Mutating a minibinder against a MaoC family dehydratase

A phenylalanine stood out from one strand of the target, a MaoC family dehydratase from Bacteroidota. Around it lay charged side chains, leucines and a loop carrying a valine. Facing this site was a helical minibinder of 66 residues. Nothing here was measured: every structure and every effect on binding was a prediction.

Target sequence: MDKKSIEVGEKYFHQISFSQNDVIKFAELTNDTNPIHLDEEYASKSIFKKTIVPGFLSGAVFSKVFGTLFPGIGTIYLYQEMKFKKPVFVNENYLAEFEVLEIDKIKNRATIYCKLIDLVGTIYIEGKAIVMHPDRIN

Starting binder: NREDEIAQELRQIYASTGADDSKKRARELKKFVKKYNLSKEEIFEAHERLNRDPEAQKEIKKRAEQ

The two are predicted to dock like this:
Amino acid sequence: MDKKSIEVGEKYFHQISFSQNDVIKFAELTNDTNPIHLDEEYASKSIFKKTIVPGFLSGAVFSKVFGTLFPGIGTIYLYQEMKFKKPVFVNENYLAEFEVLEIDKIKNRATIYCKLIDLVGTIYIEGKAIVMHPDRIN
Amino acid sequence: NREDEIAQELRQIYASTGADDSKKRARELKKFVKKYNLSKEEIFEAHERLNRDPEAQKEIKKRAEQ
């Protein structure tokens, strides 16, 4: 028996932290070798004063949650917008926050508001996704 | 007990603040963390409880529909 359908207004939270090893692996996979992510000396001279997590690596937490947790396995990712409001740093603690804004029962789609926040609610990434799941969105 | 009080207060913060009320939410979360001198583990556990708390989800959902 599958879990019940998600509902408008439902919220979900997921703990996340990023390591420098995660950043290195992301650079190796994507060839995104921007020294702002990898070179401590280069980054120390930047406005950030230290290396920052690549925006699409930090934003990938939304894909992890949608595809494995909420709505879960079977989710098809259709749309994502993201605003990168604050730099994300390695070895800091964050929460991914989700809220279901609307559901299209005919197309089995949900519009889900998603944020990356720190533990006191400061917003680092603010976004919106459209996902589909025939069993969890109906 | 302490874990139940933490969970109850976190639920109230999210039930009383909407997605468009982020400044108020951040202020309430700061007060909450300071009031209980919360560890990161306690903050994470409270959010995990909220994920699985049907009464909290019902209350939050009700506010979101207003």
């Amino acid at each position: 028996m599958d879990k019940k359908s998600i509902e408008v207004g439902e919220k979900y939270f997921h703990q996340i932290s990023f390591s420098q090893n995660d950043v290195i692996k992301f650079a190796e996979l994507t060839n995104d070798t921007n020294p702002i992510h990898l070179d401590e000396e280069y980054a120390s001279k930047s406005i950030f004063k230290k290396t920052i997590v690549p925006g699409f690596l930090s934003g990938a937490v939304f894909s992890k949650v949608f595809g494995t947790l909420f709505p879960g396995i079977g989710t098809i990712y259709l749309y994502q917008e993201m605003k990168f409001k604050k730099p994300v740093f390695v070895n800091e603690n964050y929460l991914a926050e989700f809220e279901v804004l609307e559901i299209d029962k005919i197309k089995n789609r949900a519009t889900i508001y998603c944020k990356l926040i720190d533990l006191v609610g400061t917003i680092y990434i603010e976004g919106k996704a459209i996902v589909m799941h025939p069993d969890r969105i109906n | 007990n302490r874990e139940d009080e933490i969970a109850q207060e976190l639920r109230q913060i999210y039930a009383s603040t909407g997605a468009d009320d982020s400044k108020k939410r951040a202020r309430e979360l700061k007060k909450f963390v300071k009031k209980y001198n919360l560890s990161k583990e306690e903050i994470f556990e409270a959010h995990e409880r909220l994920n699985r708390d049907p009464e909290a989800q019902k209350e939050i959902k009700k506010r979101a529909e207003q």

That phenylalanine, the target's Phe13, met the binder's Tyr14, His47, Leu50 and Asn51. A script chose the mutations, all in the binder, and each trial was built on and compared with the current lead, initially the starting design.

Trial 1. When the binder carried glutamine in place of Leu29 and lysine in place of Asn51, its predicted affinity fell sharply. Leu29 had rested on the target's Val120, while Asn51 had touched Tyr12 and hydrogen-bonded to the Phe13 backbone. The variant found no reliable pose, so either loss could have mattered.

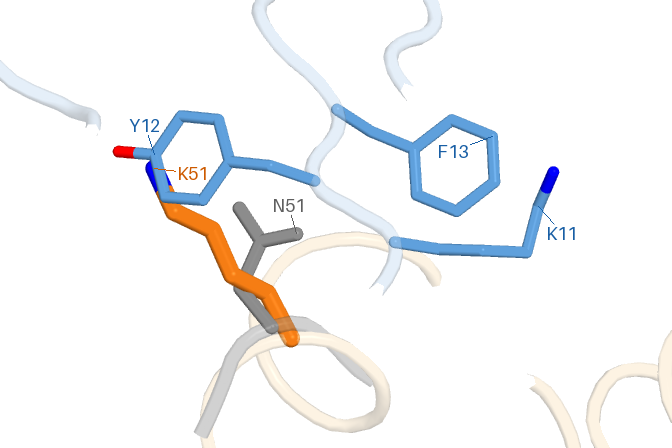
Lysine in place of Asn51, laid onto the earlier pose near the target's Lys11, Tyr12 and Phe13, with the old side chain gray, the new one orange and target residues blue. Each close-up shows one of several predicted models, with close polar atoms joined by dashes; the discussion ignores those that don't recur across predictions.

Trial 2. Proline in place of Val33 and glycine in place of Ala64 weakened predicted binding. Val33 had leaned on the target's Val120, and Ala64 had grazed Gly9. The variant's placement was uncertain, but both replacements tend to destabilize helices, a plausible cause.

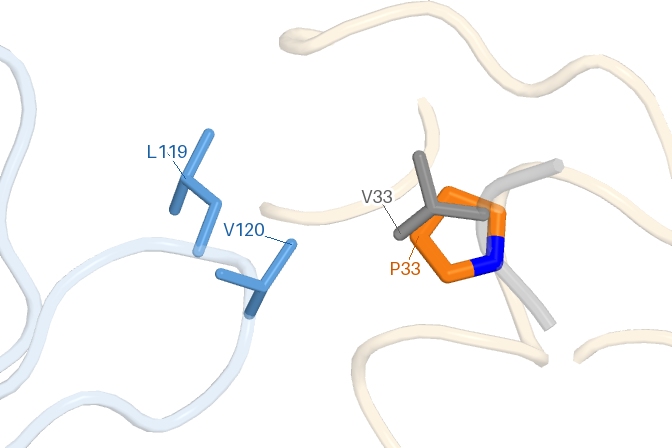
Proline in place of Val33, with the target's Leu119 and Val120.

Trial 3. Per the model, threonine in place of Ala26 and leucine in place of Lys61 probably left affinity about the same. Thr26 settled against the target's Val120 as Val33 lost it. Leu61 gave up the salt bridge to the target's Glu7 but lay against Glu7 and Gly9, so gains and losses may have cancelled. The current lead stayed.

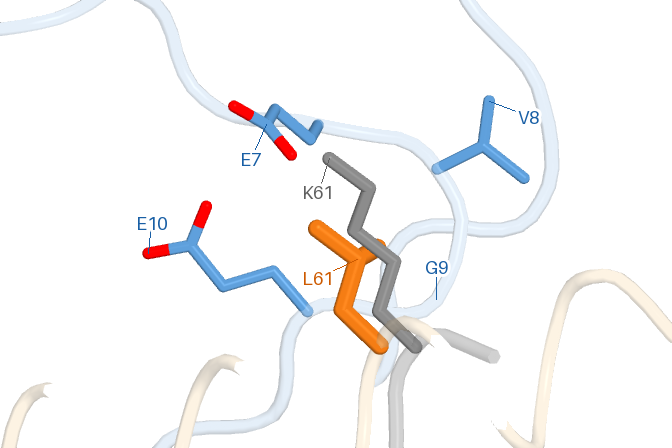
Leucine in place of Lys61, with the target's Glu7 through Glu10.

Trial 4. With leucine in place of His47 and tyrosine in place of Gln57, modelled binding was far weaker than for the current lead. His47 had covered the target's Phe13 and Leu95, and Gln57 had hydrogen-bonded to the Lys11 backbone. A bulky ring might not reproduce that bond, but no dependable pose emerged to show it.

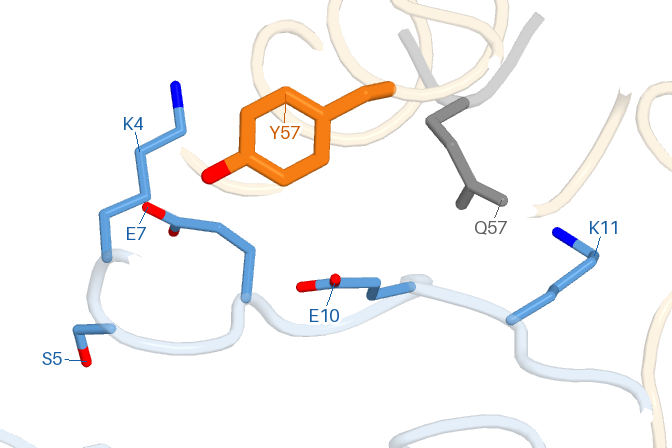
Tyrosine in place of Gln57, with the target's Lys4, Ser5, Glu7, Glu10 and Lys11.

Trial 5. There was reason to expect that leucine in place of Phe44 and lysine in place of Glu48 made binding neither stronger nor weaker. The smaller Leu44 kept the target's Gln15, Leu95 and Leu119, giving up Asn93, and position 48 remained peripheral. The aromatic ring seemed dispensable, but the pair was not kept.

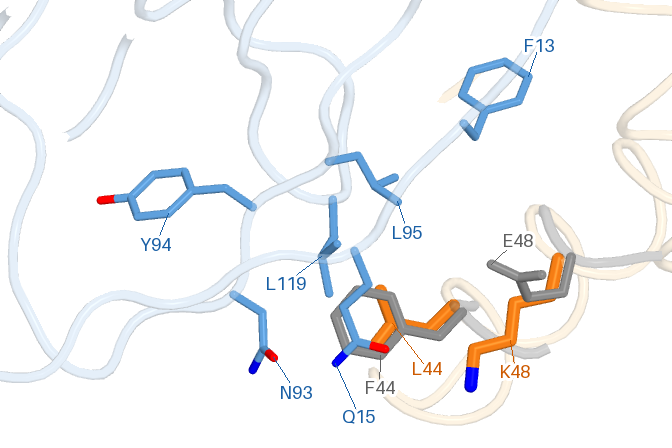
Leucine in place of Phe44 and lysine in place of Glu48, with the target's Phe13, Gln15, Leu95 and Leu119.

Trial 6. Given serine in place of Ala19 and leucine in place of Phe44, the binder rose in predicted affinity and became the current lead. Ser19 touched the target's Tyr113 as alanine had. As in trial 5, Leu44 held the same patch and Asn51 gained contact with the target's Phe13. The differing outcomes hinted at a role for serine, though its contacts did not explain one.

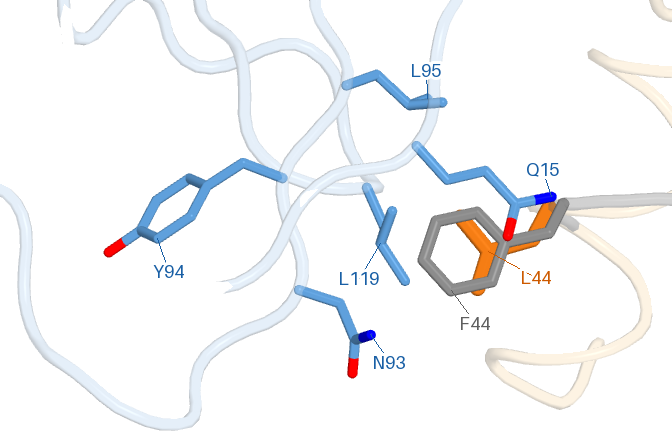
Leucine in place of Phe44, with the target's Gln15, Asn93, Tyr94, Leu95 and Leu119.

Trial 7. Alanine in place of Ser19 and valine in place of Leu29 weakened computed binding. The positions still touched the target's Tyr113 and Val120 respectively, but Leu44 slipped off the target's Leu95. Either the missing hydroxyl or valine's shorter reach could have been responsible.

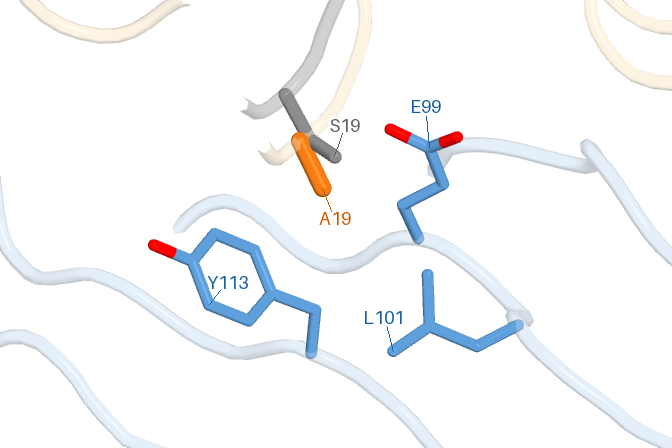
Alanine in place of Ser19, with the target's Glu99, Leu101 and Tyr113.

Trial 8. According to the model, phenylalanine in place of His47 and glutamate in place of Lys61 probably made little difference to affinity. Phe47 covered the target's Phe13 and Leu95 like the histidine ring. Glu61 turned a salt bridge with the target's Glu7 into a like-charge encounter, perhaps offset by a new hydrogen bond from Tyr14 to the target's Glu97. Neither mutation was kept.

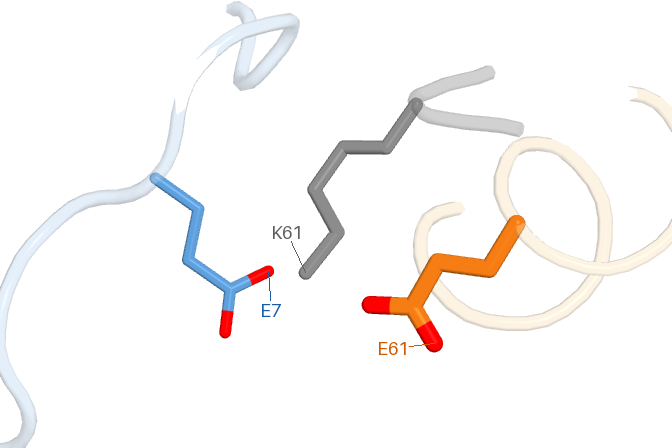
Glutamate in place of Lys61 near the target's Glu7, with the old binder laid onto the new pose.

Trial 9. With lysine in place of Ser19 and arginine in place of Lys61, predicted binding was stronger, and this became the current lead. Lys19 stayed on the target's Tyr113. Arg61 kept the salt bridge to the target's Glu7 and the contacts with Gly9 and Glu10, without lysine's close approach to the like-charged Lys4. That relief may have helped, though neither mutation was tested alone.

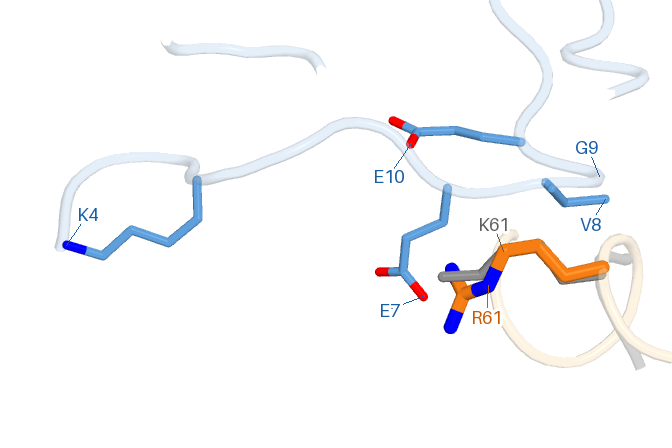
Arginine in place of Lys61, with the target's Lys4 and Glu7 through Glu10.

Trial 10. Valine in place of Ile6 and glutamine in place of Arg25 were expected to make binding much stronger, and both were carried forward. Arg25 had paired with the target's Glu97, but sat close to the positive Lys11 and Lys115. Neutral Gln25 hydrogen-bonded to both Glu97 and Lys115. New hydrogen bonds also joined the backbones of binder Thr17 and Lys19 to the target's Lys11 and Glu99 respectively, and Ser22 to Lys115. Position 6 made no lasting target contact, so relieved repulsion at 25 was the likelier, though unproven, cause.

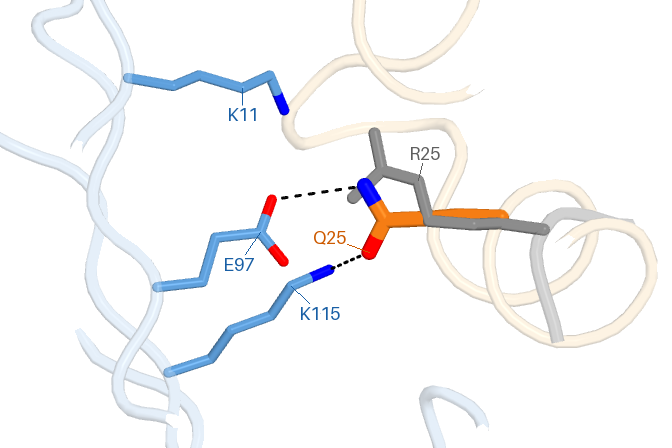
Glutamine in place of Arg25, with the target's Lys11, Glu97 and Lys115.

Trial 11. Once the binder carried arginine in place of Tyr14 and glutamine in place of Ile60, its predicted affinity dropped steeply. Both original side chains had lain against the target's Lys11. Arg14 kept Phe13 and made a backbone hydrogen bond to Lys11, while Gln60 lost steady contact. That lysine's hydrocarbon stem probably suited nonpolar neighbors better than another positive charge.

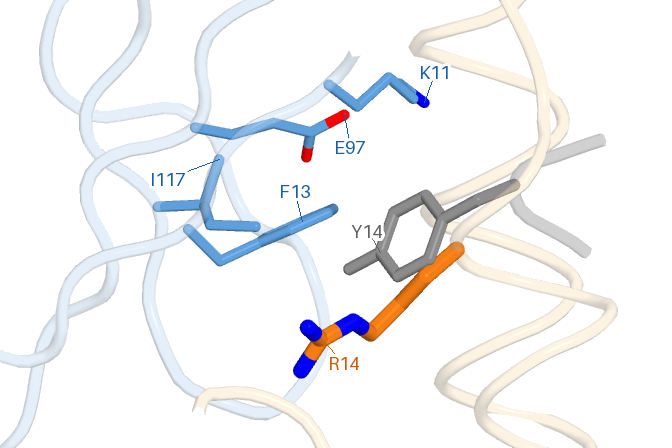
Arginine in place of Tyr14, with the target's Lys11, Phe13, Glu97 and Ile117.

Trial 12. Tyrosine in place of Ser22 and leucine in place of Asn51 greatly weakened predicted binding. Ser22 had hydrogen-bonded to the target's Tyr113 and Lys115 and touched Ile123, a space tyrosine might overfill. Leucine's side chain could not replace Asn51's bond to the target's Phe13 backbone. With no trustworthy pose, both explanations remained inferences.

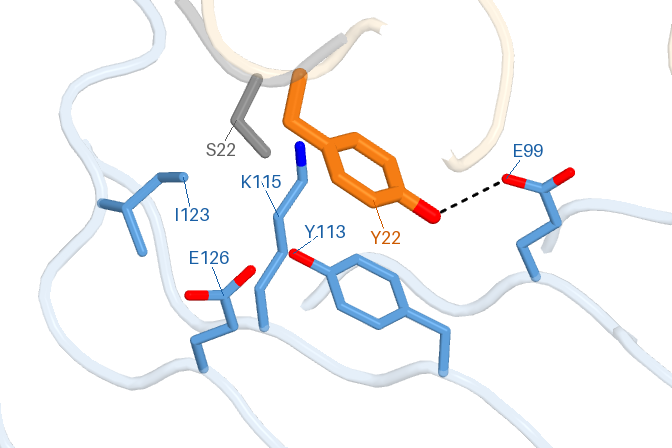
Tyrosine in place of Ser22, with the target's Glu99, Tyr113, Lys115, Ile123 and Glu126.

Trial 13. In the model, leucine in place of Lys19 and phenylalanine in place of Lys40 probably lowered affinity a great deal. Leu19 retained the target's Leu101 and Tyr113 but lost the backbone hydrogen bond to Glu99. Phe40 spread from the target's Leu119 onto Gln15 and Asn93, while Thr17 and Gln25 lost their bonds to Lys11 and Glu97. Extra nonpolar contact apparently could not repay the polar losses.

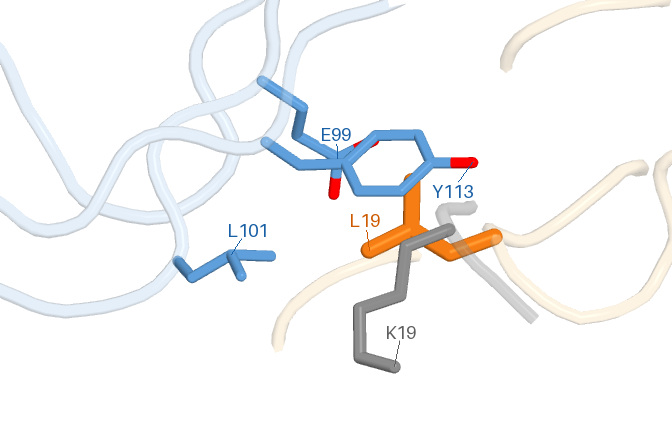
Leucine in place of Lys19, with the target's Glu99, Leu101 and Tyr113.

Trial 14. With serine in place of Gly18 and glutamate in place of Leu44, computed binding was weaker than for the current lead. Glu44 kept the target's Gln15 but left Leu95 and Leu119, poor partners for a charge. The backbone hydrogen bonds of binder Thr17 and Lys19 also vanished, perhaps because that loop relied on glycine's flexibility.

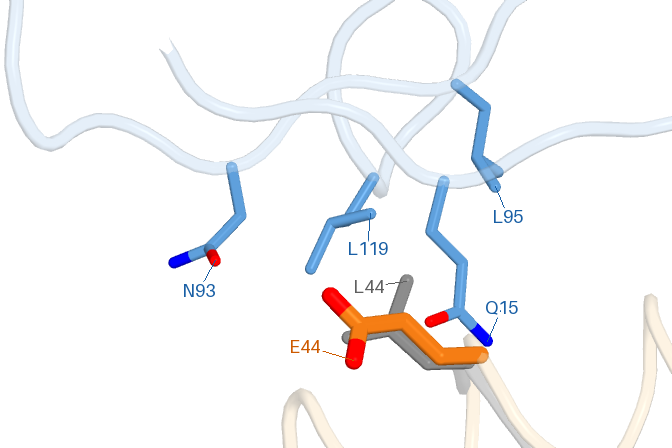
Glutamate in place of Leu44, with the target's Gln15, Asn93, Leu95 and Leu119.

Trial 15. There was reason to expect that tyrosine in place of Leu29 and aspartate in place of Gln57 made binding far weaker. Tyr29 reached beyond the target's Val120 to Gly121 and Leu119, hydrogen-bonding to the latter's backbone, but Ser22 lost the target's Lys115 and Ile123. The larger ring may have displaced its own helix. Meanwhile, the shorter Asp57 lost glutamine's bond to the target's Lys11 backbone.

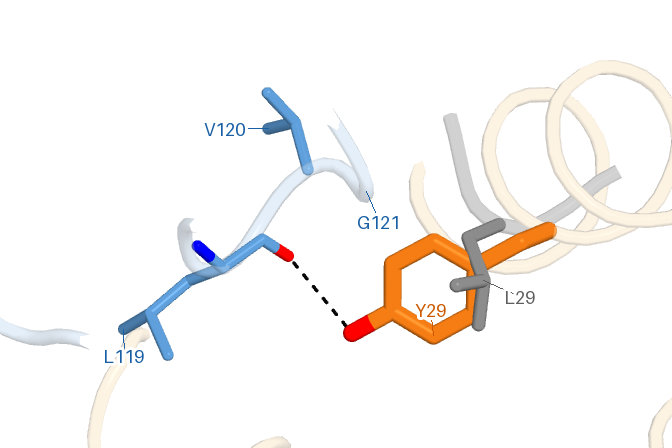
Tyrosine in place of Leu29, with the target's Leu119, Val120 and Gly121.

Trial 16. When the binder took proline in place of Ser22 and lysine in place of Arg61, its predicted affinity fell a long way. Pro22 still touched the target's Ile123 but had no hydroxyl for Tyr113 and Lys115. Lys61 lost the target's Gly9 yet kept the Glu7 salt bridge, making the serine's loss the likelier cause.

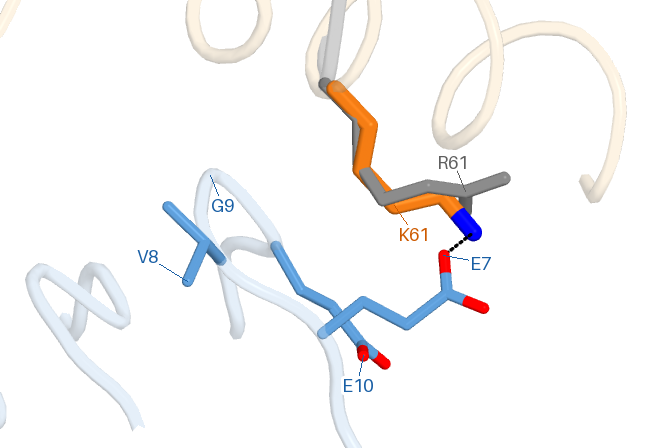
Lysine in place of Arg61, with the target's Glu7 through Glu10.

Trial 17. Glutamine in place of Lys40 and lysine in place of Leu50 severely weakened modelled binding, and no convincing pose remained. Lys40 had rested on the target's Leu119, and Leu50 had only brushed Phe13. Such modest contacts hardly explained the result, though Leu50 may have supported the binder's own fold.

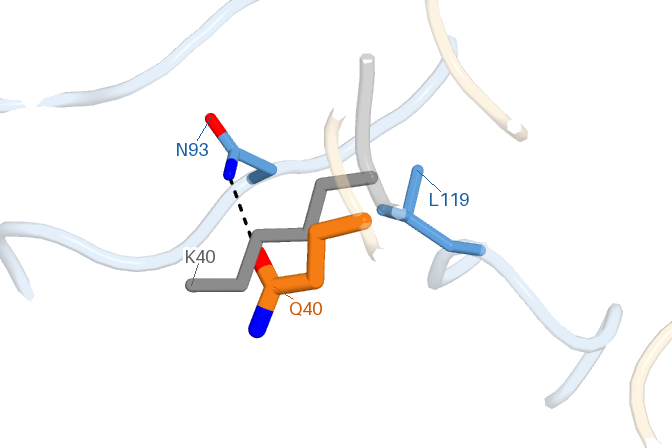
Glutamine in place of Lys40, with the target's Asn93 and Leu119.

Trial 18. By the model's account, glycine in place of Ala26 and asparagine in place of Leu50 probably cut affinity substantially. Gly26 lost alanine's contact with the target's Gly121, Asn50 touched the target only fleetingly, and Ser22 left the target's Ile123. Both replacements suit helices less well and might have loosened the binder.

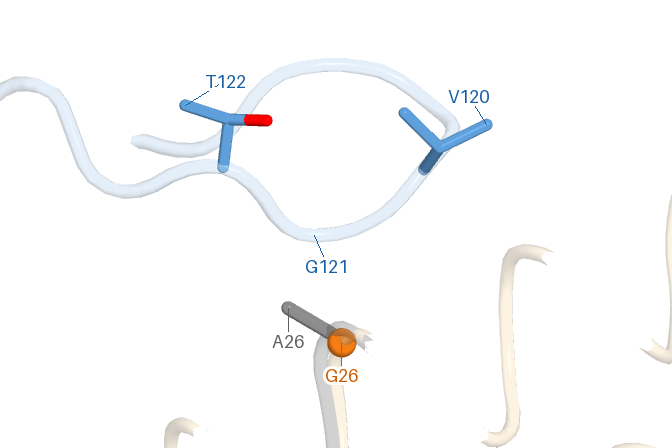
Glycine in place of Ala26, with the target's Val120, Gly121 and Thr122.

Trial 19. With methionine in place of Leu44 and tyrosine in place of Arg61, predicted binding was much weaker. Met44, although nonpolar, left the target's Leu95 and Leu119, suggesting that shape mattered too. Tyr61 exchanged the salt bridge to the target's Glu7 for a hydrogen bond to Glu10. Trials 3 and 8 had tolerated losing that bridge, so its loss alone seemed an insufficient explanation.

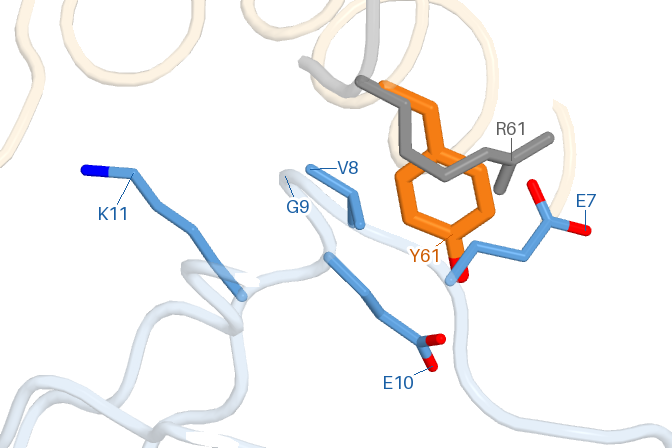
Tyrosine in place of Arg61, with the target's Glu7 through Lys11.

The best design was the one from trial 10, with a confidently modelled interface and much stronger predicted binding than the start. It carried valine in place of Ile6, lysine in place of Ala19, glutamine in place of Arg25, leucine in place of Phe44 and arginine in place of Lys61.

Final binder: NREDEVAQELRQIYASTGKDDSKKQARELKKFVKKYNLSKEEILEAHERLNRDPEAQKEIRKRAEQ

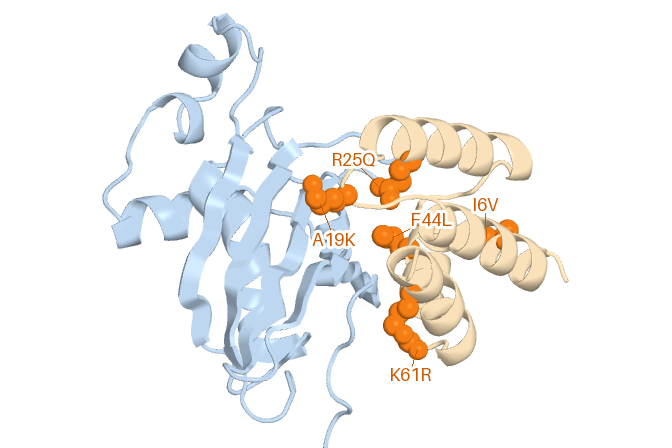
The final complex, with the target pale blue, the binder pale orange and side chains that differ from the start as orange spheres.

What, then, did this target want? Mutations came in pairs, so single-position lessons were tentative. The predictions favored neutral hydrogen-bonding side chains at the target's mixed charges: binder Gln25 between Glu97 and Lys115, and a small Ser22 at Tyr113 and Lys115. They favored Asn51 and Gln57 reaching the target's strand backbone, a Gly18 and Lys19 loop beside the target's Glu99, and Arg61 near its Glu7.

For nonpolar contact, they favored rings at binder positions 14 and 47 around the target's Phe13, Ile60 along its Lys11, Leu44 on its Leu95 and Leu119, and Ala26, Leu29 and Val33 against its Val120 loop. They disfavored variants that put positive charge beside the target's lysines, a charge at binder position 44, large rings at 22 or 29, polar residues at 50, or proline or glycine into the binder's helices.